The surface that this binder covered was a shallow-looking mix of helix, strand and loop, largely hydrophobic, with a glutamate, a lysine and a glutamine as its main polar features. It belonged to a GCN5-related N-acetyltransferase from Candidatus Marinimicrobia.

The target sequence was: MDETKITLHRWQEPAACHVIQKIRYEVFVEEQKVPADEEIDRFDPVSLHVLVHLKTRNGVYEPVATGRLISDGHIGRIAVLKPYRGRGIGLLMMEVLEKKAMEKGISTVELDAQLQALPFYEKAGYIPYGCVFMDAGILHKKMKKILNNRNNEM

The starting binder, a 72-residue miniprotein, was: QPAGSPNPKLSADQKKAVEQLEKAIEEIDDDKSGGSKQVMRELVEEMKETDDDKDFKRYAQALTKLIKIVRQ

Folding the sequences together gives this model.
Amino acid sequence: MDETKITLHRWQEPAACHVIQKIRYEVFVEEQKVPADEEIDRFDPVSLHVLVHLKTRNGVYEPVATGRLISDGHIGRIAVLKPYRGRGIGLLMMEVLEKKAMEKGISTVELDAQLQALPFYEKAGYIPYGCVFMDAGILHKKMKKILNNRNNEM
Amino acid sequence: QPAGSPNPKLSADQKKAVEQLEKAIEEIDDDKSGGSKQVMRELVEEMKETDDDKDFKRYAQALTKLIKIVRQ
Repeated sequence: MDETKITLHRWQEPAACHVIQKIRYEVFVEEQKVPADEEIDRFDPVSLHVLVHLKTRNGVYEPVATGRLISDGHIGRIAVLKPYRGRGIGLLMMEVLEKKAMEKGISTVELDAQLQALPFYEKAGYIPYGCVFMDAGILHKKMKKILNNRNNEM
Repeated sequence: QPAGSPNPKLSADQKKAVEQLEKAIEEIDDDKSGGSKQVMRELVEEMKETDDDKDFKRYAQALTKLIKIVRQ
């Protein structure tokens, strides 16, 4: 039986930062071949970071996913470790980050979607715009979502 | 079929790949994947216009993967 813990962090928290970097390194650098020197950027120290833990069948909580929100409403660095994909963790993180954006008075969130993730973000309510572009060797498309005041915590 | 002018720099194999991708894209149901379908169309037009075989292959690989994901 899986139990999910979601926590929010700043980059300046050493233990959380280490775990976030480990997940991002595994997904972006090792799996996707993003150059290691491009993975951390100048926005990490000023972003809100989400960290997801799952309780495994051994009873241990393992960190499995991370994502971030920049103060201007840009969501990025969405990473779910491969064994834990397809369980709704990515969508849950998007909902948490979007709620935090709304609390900060942000009405539109944006992201740069890897092309293979377009169907996921479309399901999450994002609409593509602009031109396809290359970043870190991977094709991307900009997407945005207008946030509303609908109560999603009924 | 799309009626665009053929790019004379594309090989016969590349022209065939474009035609197959265009057919596969247009068979996708719009009601769940309309935004993704439109992006796929845009990328096929980039494939037709590029004179760089590396870009052609990159776009083709991305389209093939995306079509497979949308069809699931």

The binder's second helix lay against the target's Glu122, Pro128, Val132 and Lys141. Its third helix covered Gln116, Pro119, Met134 and Leu139, and both helices touched Leu118. All the structures we will look at were computed, and every effect on binding was estimated from those models rather than measured.

Each round mutated the parent sequence, meaning the best design up to that point. Mutations always refer to the binder, and their contact partners to the target.

## Round 1: Positions 33, 65 and 66

We began with p.Ser33Lys + p.Lys65Met + p.Leu66Asn. Ser33, in the second helix, only grazed Glu122. In the third, Lys65 lay against Gln116, and Leu66 against Leu118 and Pro119.

The variant scored far below the parent sequence, and the model could not place it reliably. Putting a polar amide against two nonpolar residues may have been costly, but with three simultaneous mutations, Asn66 was only a suspect.

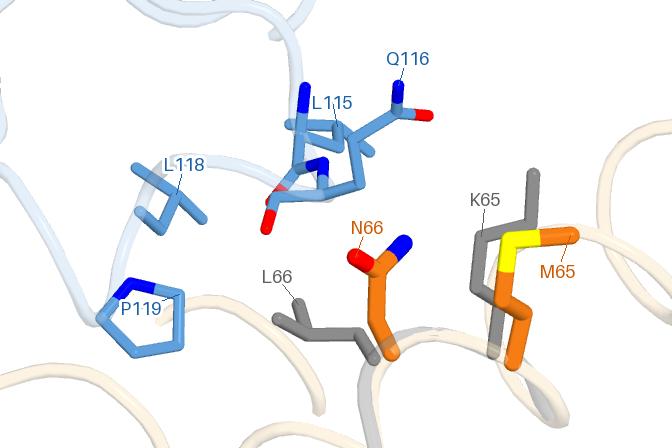
The p.Leu66Asn and p.Lys65Met mutations are overlaid on the parent's pose near Gln116, Leu118 and Pro119, with old side chains in gray, new ones in orange and target residues in blue. Here and below, any dashes link polar atoms that lie close in one sampled model; the text follows the consensus of the predictions, so the two can differ.

## Round 2: Position 69

Next came p.Ile69Tyr. Near the end of the third helix, Ile69 rested on Gln116 and Pro119.

By the model, this binder was much less likely to bind, and no dependable complex emerged. The long, rigid ring of tyrosine probably did not fit where a compact aliphatic side chain had sat.

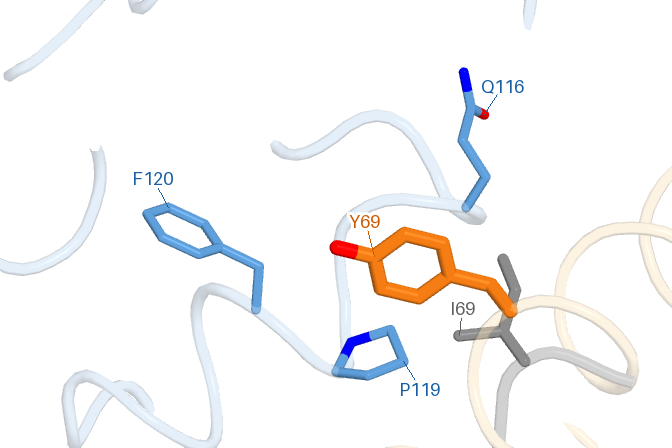
The p.Ile69Tyr mutation is shown with the target's Gln116, Pro119 and Phe120.

## Round 3: Position 39

The mutation p.Val39Leu added one carbon to a second-helix residue nestled among Leu118, Pro128 and Lys141.

It was predicted to diminish binding sharply, leaving the binder's placement uncertain. Both residues are hydrophobic, so shape was the likely issue: leucine reaches farther and branches later, which may have crowded those three neighbors.

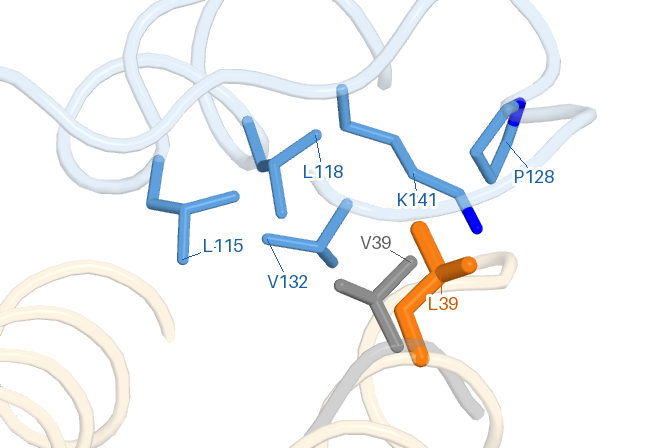
The p.Val39Leu mutation is overlaid on the parent's pose among Leu118, Pro128 and Lys141.

## Round 4: Position 36

With p.Ser36Ile we came to a serine in the second helix that hydrogen-bonded to Glu122 through both backbone and side chain.

The variant ranked about level with the parent sequence, which was kept. Ile36 lay against Leu118, Pro119 and Glu122, but the serine's hydrogen bonds were gone, as was the one from the binder's Gly35 backbone to Glu122. New packing seemed roughly to pay for the lost polar contacts.

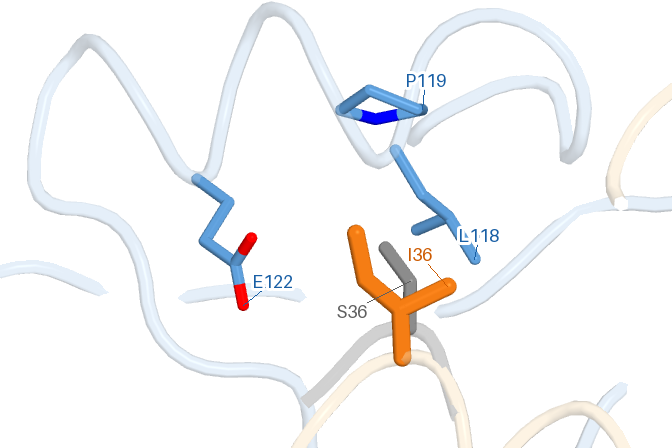
The p.Ser36Ile mutation is shown beside Leu118, Pro119 and Glu122.

## Round 5: Positions 35, 39 and 58

This round combined p.Gly35Phe + p.Val39Leu + p.Arg58Tyr. Gly35 offered its backbone to Glu122, Val39 sat among its three neighbors, and Arg58, in the third helix, lay across Met134 and Leu139.

The set was predicted to be very harmful, and it gave no trustworthy arrangement. Since Leu39 alone had done as much, we learned little about either aromatic residue.

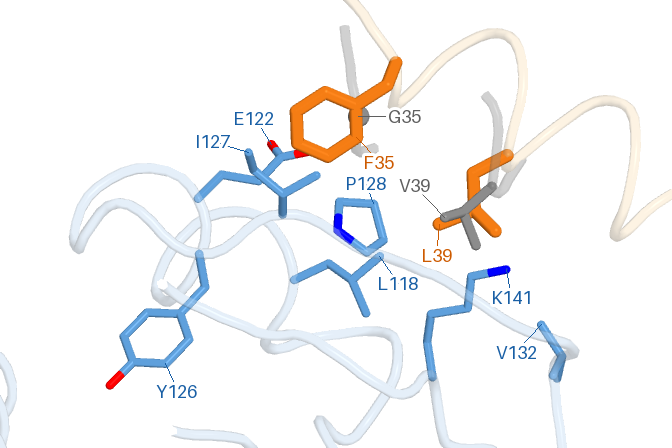
The p.Val39Leu and p.Gly35Phe mutations appear with Leu118, Glu122, Pro128 and Lys141.

## Round 6: Positions 42, 59 and 66

In p.Glu42Gly + p.Tyr59His + p.Leu66Ala, the original residues were a glutamate salt-bridged to Lys141, a tyrosine touching Leu139, and the leucine over Leu118 and Pro119.

This variant ranked far lower, without a convincing docked structure. All three side chains had shrunk, removing a charge and nonpolar surface, and glycine also tends to loosen a helix. Any of these could have contributed.

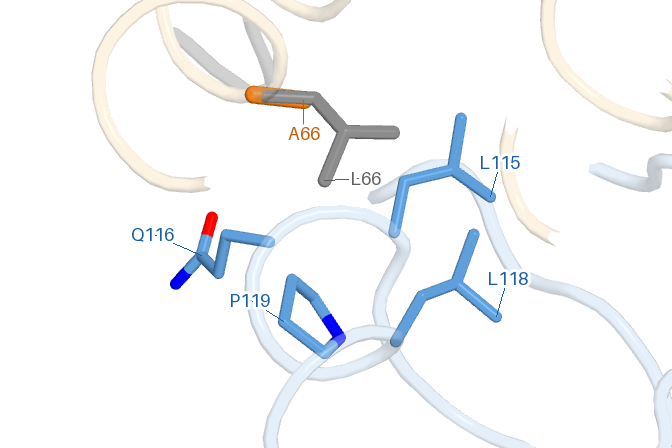
The p.Leu66Ala mutation is overlaid on the parent's pose next to Leu118 and Pro119.

## Round 7: Position 58

Then p.Arg58Leu replaced the arginine that covered Met134 and Leu139.

The swap was predicted to be harmless but brought no gain, so it was not retained. Leu58 touched the same two residues, suggesting that arginine had served here through its hydrocarbon stem more than its charge.

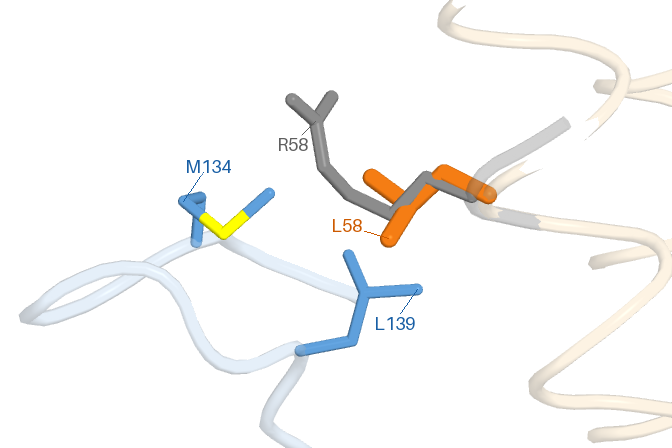
The p.Arg58Leu mutation is shown against Met134 and Leu139.

## Round 8: Positions 9, 35 and 46

The next set was p.Lys9Ser + p.Gly35Val + p.Glu46Leu. Neither Lys9, in a loop, nor Glu46, in the second helix, had a lasting target contact. Gly35 had only its backbone bond to Glu122.

The combination was predicted to boost binding and became the new parent sequence. Val35 kept the backbone bond while adding contact with Glu122 and Pro128, and Leu46 reached Val132. The binder's unchanged Glu42 now also touched Val132 and hydrogen-bonded to its backbone. Ser9 stayed off the interface. Extra nonpolar coverage plausibly explained the gain, though no single mutation could be credited.

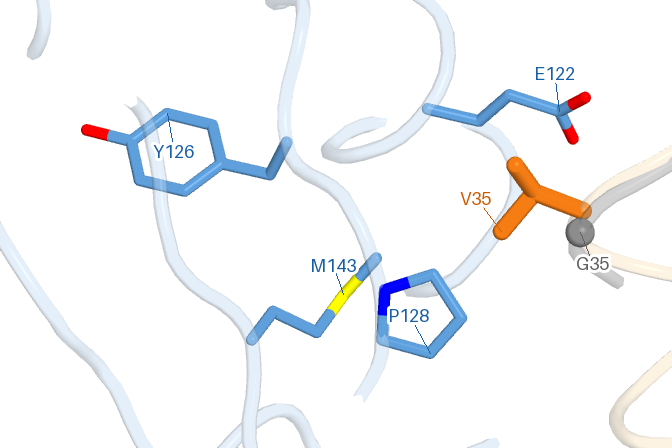
The p.Gly35Val mutation is shown with Glu122, Tyr126, Pro128 and Met143.

## Round 9: Position 33

On that background, p.Ser33Tyr changed the serine that had only brushed Glu122.

The variant scored above the parent sequence and replaced it. Tyr33 settled against Pro119. Aromatic rings pair well with proline rings, and this added contact was the likely source of the improvement.

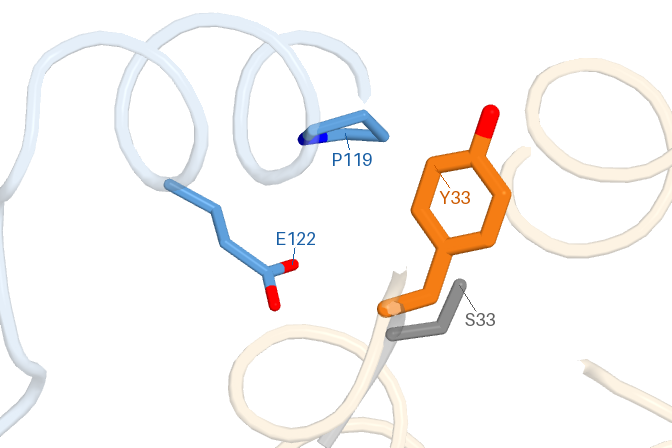
The p.Ser33Tyr mutation is shown near Pro119 and Glu122.

## Round 10: Positions 32, 61 and 65

Three polar residues changed in p.Lys32Arg + p.Gln61Asp + p.Lys65Gln. Lys32 skimmed Glu122, and Gln61 had no regular partner. Lys65 lay against Gln116 and by now also hydrogen-bonded to it.

By the model, the variant was about as likely to bind as before, and the parent sequence stayed. Arg32 remained marginal, Asp61 made no lasting contact, and Gln65 touched Gln116 without the hydrogen bond. That bond therefore appeared dispensable, at least in this combination.

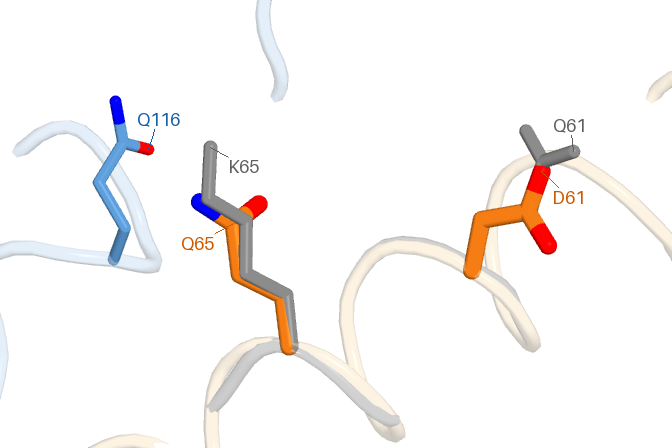
The p.Lys65Gln and p.Gln61Asp mutations are drawn with the target's Gln116.

## Round 11: Position 46

With p.Leu46Phe we returned to the leucine resting on Val132.

This design ranked lower than the parent sequence. Phe46 still touched Val132, so the contacts did not explain the drop. Perhaps a flat ring fitted that small side chain less well than leucine had.

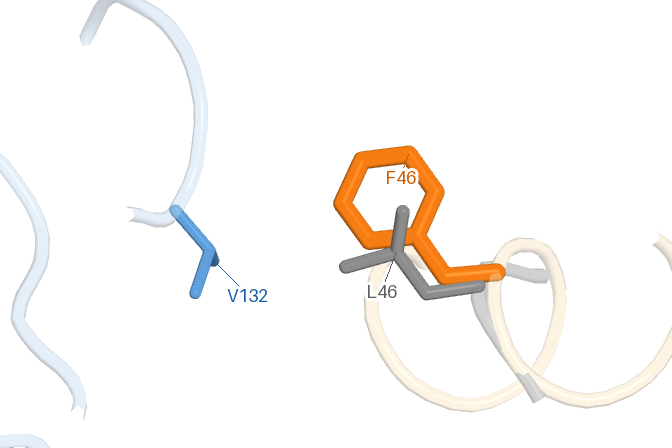
The p.Leu46Phe mutation is shown beside Val132.

## Round 12: Positions 32, 39 and 42

Along the second helix came p.Lys32Leu + p.Val39Ile + p.Glu42Gln. Lys32 hardly reached Glu122, and Val39 contacted Leu118, Pro128 and Lys141. Glu42 paired with Lys141 while touching Val132 and bonding to its backbone.

Predicted binding diminished greatly. Leu32 and Ile39 kept the same partners, but Gln42 held only a hydrogen bond to Lys141, with no salt bridge and neither Val132 contact. Losing the carboxylate was a plausible cause, although isoleucine's extra bulk at the sensitive position 39 could also have mattered.

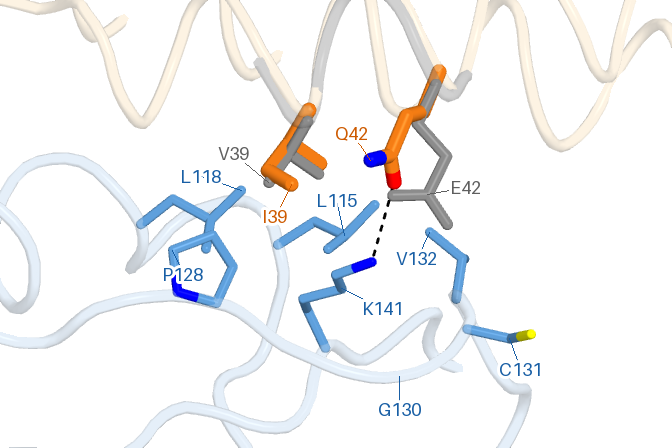
The p.Val39Ile and p.Glu42Gln mutations are shown with Leu118, Pro128, Val132 and Lys141.

## Round 13: Position 17

The mutation p.Ala17Leu lay in the first helix, where alanine made no persistent contact with the target.

It was predicted to be neutral and was not carried forward. Leu17 also stayed clear of the target, which presumably explained the lack of effect.

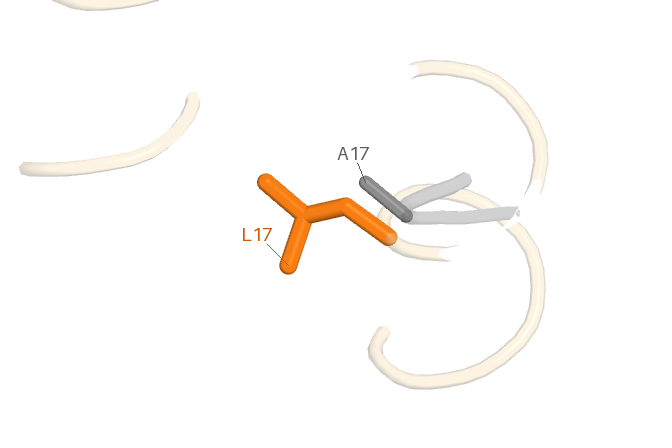
The p.Ala17Leu mutation is shown, with no target residue near enough to draw.

## Round 14: Positions 33, 39 and 43

Then came p.Tyr33Trp + p.Val39Ala + p.Leu43Glu. Tyr33 leaned on Pro119, Val39 occupied its usual niche, and Leu43 now touched both Leu115 and Val132.

The variant scored far below the parent sequence, and its position on the target was unresolved. Alanine may have underfilled the niche, and glutamate would have brought a charge against two hydrophobic residues. The tryptophan's effect could not be separated from theirs.

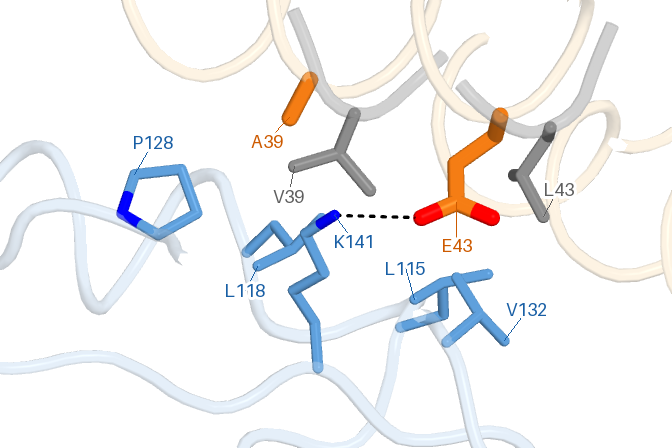
The p.Val39Ala and p.Leu43Glu mutations appear among Leu115, Leu118, Pro128, Val132 and Lys141.

## Round 15: Positions 33, 46 and 66

In p.Tyr33Lys + p.Leu46Val + p.Leu66Tyr, the residues replaced were those covering Pro119, Val132, and the Leu118–Pro119 pair, respectively.

Together these were predicted to be strongly harmful, and the model found no secure placement. Lysine gave up the aromatic ring, valine shortened the reach toward Val132, and tyrosine may have crowded position 66. Every replacement of Leu66 had fared badly, but always alongside other mutations.

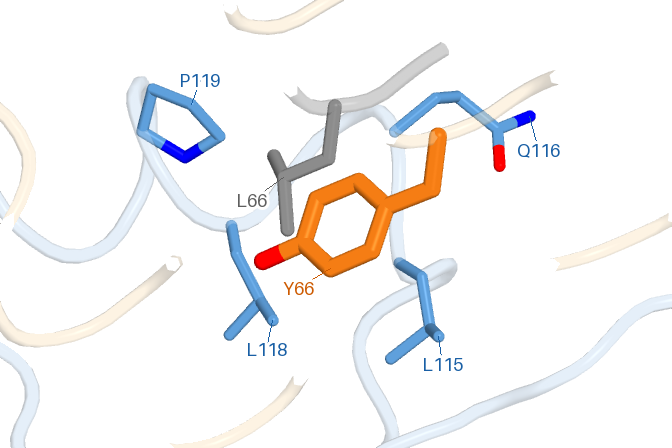
The p.Leu66Tyr mutation is shown with Leu115, Gln116, Leu118 and Pro119.

## Round 16: Positions 36, 42 and 69

Here the mutations were p.Ser36His + p.Glu42Asp + p.Ile69Val. Ser36 hydrogen-bonded to Glu122, Glu42 linked Lys141 and Val132, and Ile69 rested on Gln116.

The model judged this binder far less likely to bind and produced no reliable complex. Aspartate kept the charge but may have been too short to reach both partners. Histidine's bulk or valine's smaller surface could equally have played a part.

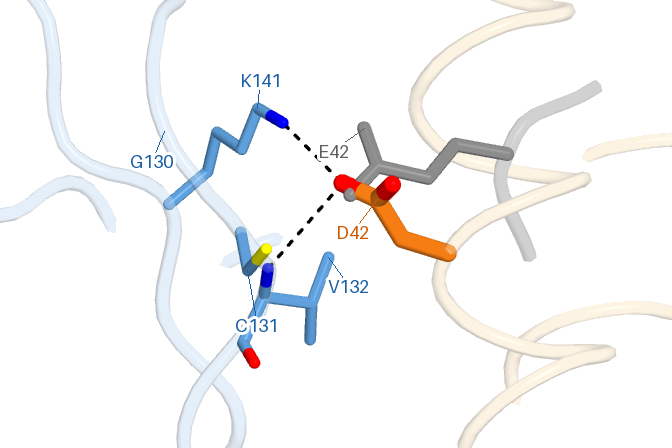
The p.Glu42Asp mutation is shown near Gly130, Cys131, Val132 and Lys141.

## What the target wanted

The best design was the one from round 9, carrying p.Lys9Ser + p.Ser33Tyr + p.Gly35Val + p.Glu46Leu. It ranked far higher than the starting binder, with a confidently predicted interface.

Its sequence was: QPAGSPNPSLSADQKKAVEQLEKAIEEIDDDKYGVSKQVMRELVELMKETDDDKDFKRYAQALTKLIKIVRQ

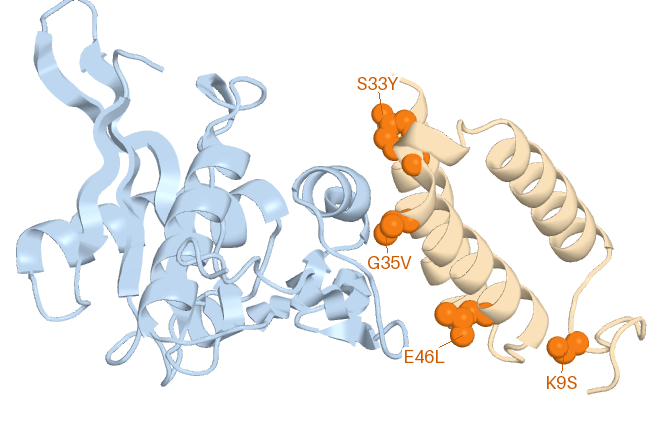
The final complex is shown with the target in pale blue, the binder in pale orange, and side chains that differ from the start as orange spheres.

The predictions favored a binder whose second helix offered backbone hydrogen bonds to Glu122 from positions 34 to 36, with tyrosine at 33 against Pro119. They preferred valine at 39, among Leu118, Pro128 and Lys141, and leucine over phenylalanine at 46, on Val132. Valine at 35, glutamate at 42 for Lys141 and the Val132 backbone, and leucines at 43 and 66 also belonged to the favored pattern, though none was tested alone.

On the third helix, the models favored isoleucine at 69 beside Gln116, and a side chain with nonpolar surface at 58 over Met134 and Leu139, where arginine and leucine both served. Tyr59 on Leu139 and Val70 on Pro119 completed the interface. Position 36 accepted isoleucine, and 65 accepted glutamine.

The clearest things to avoid were leucine at 39 and tyrosine at 69. Less certainly, the predictions argued against shortening or neutralizing Glu42, and against putting polar groups on the hydrophobic patches. Overall, they favored preserving the close fit of the existing contacts while adding well-sized nonpolar ones around them.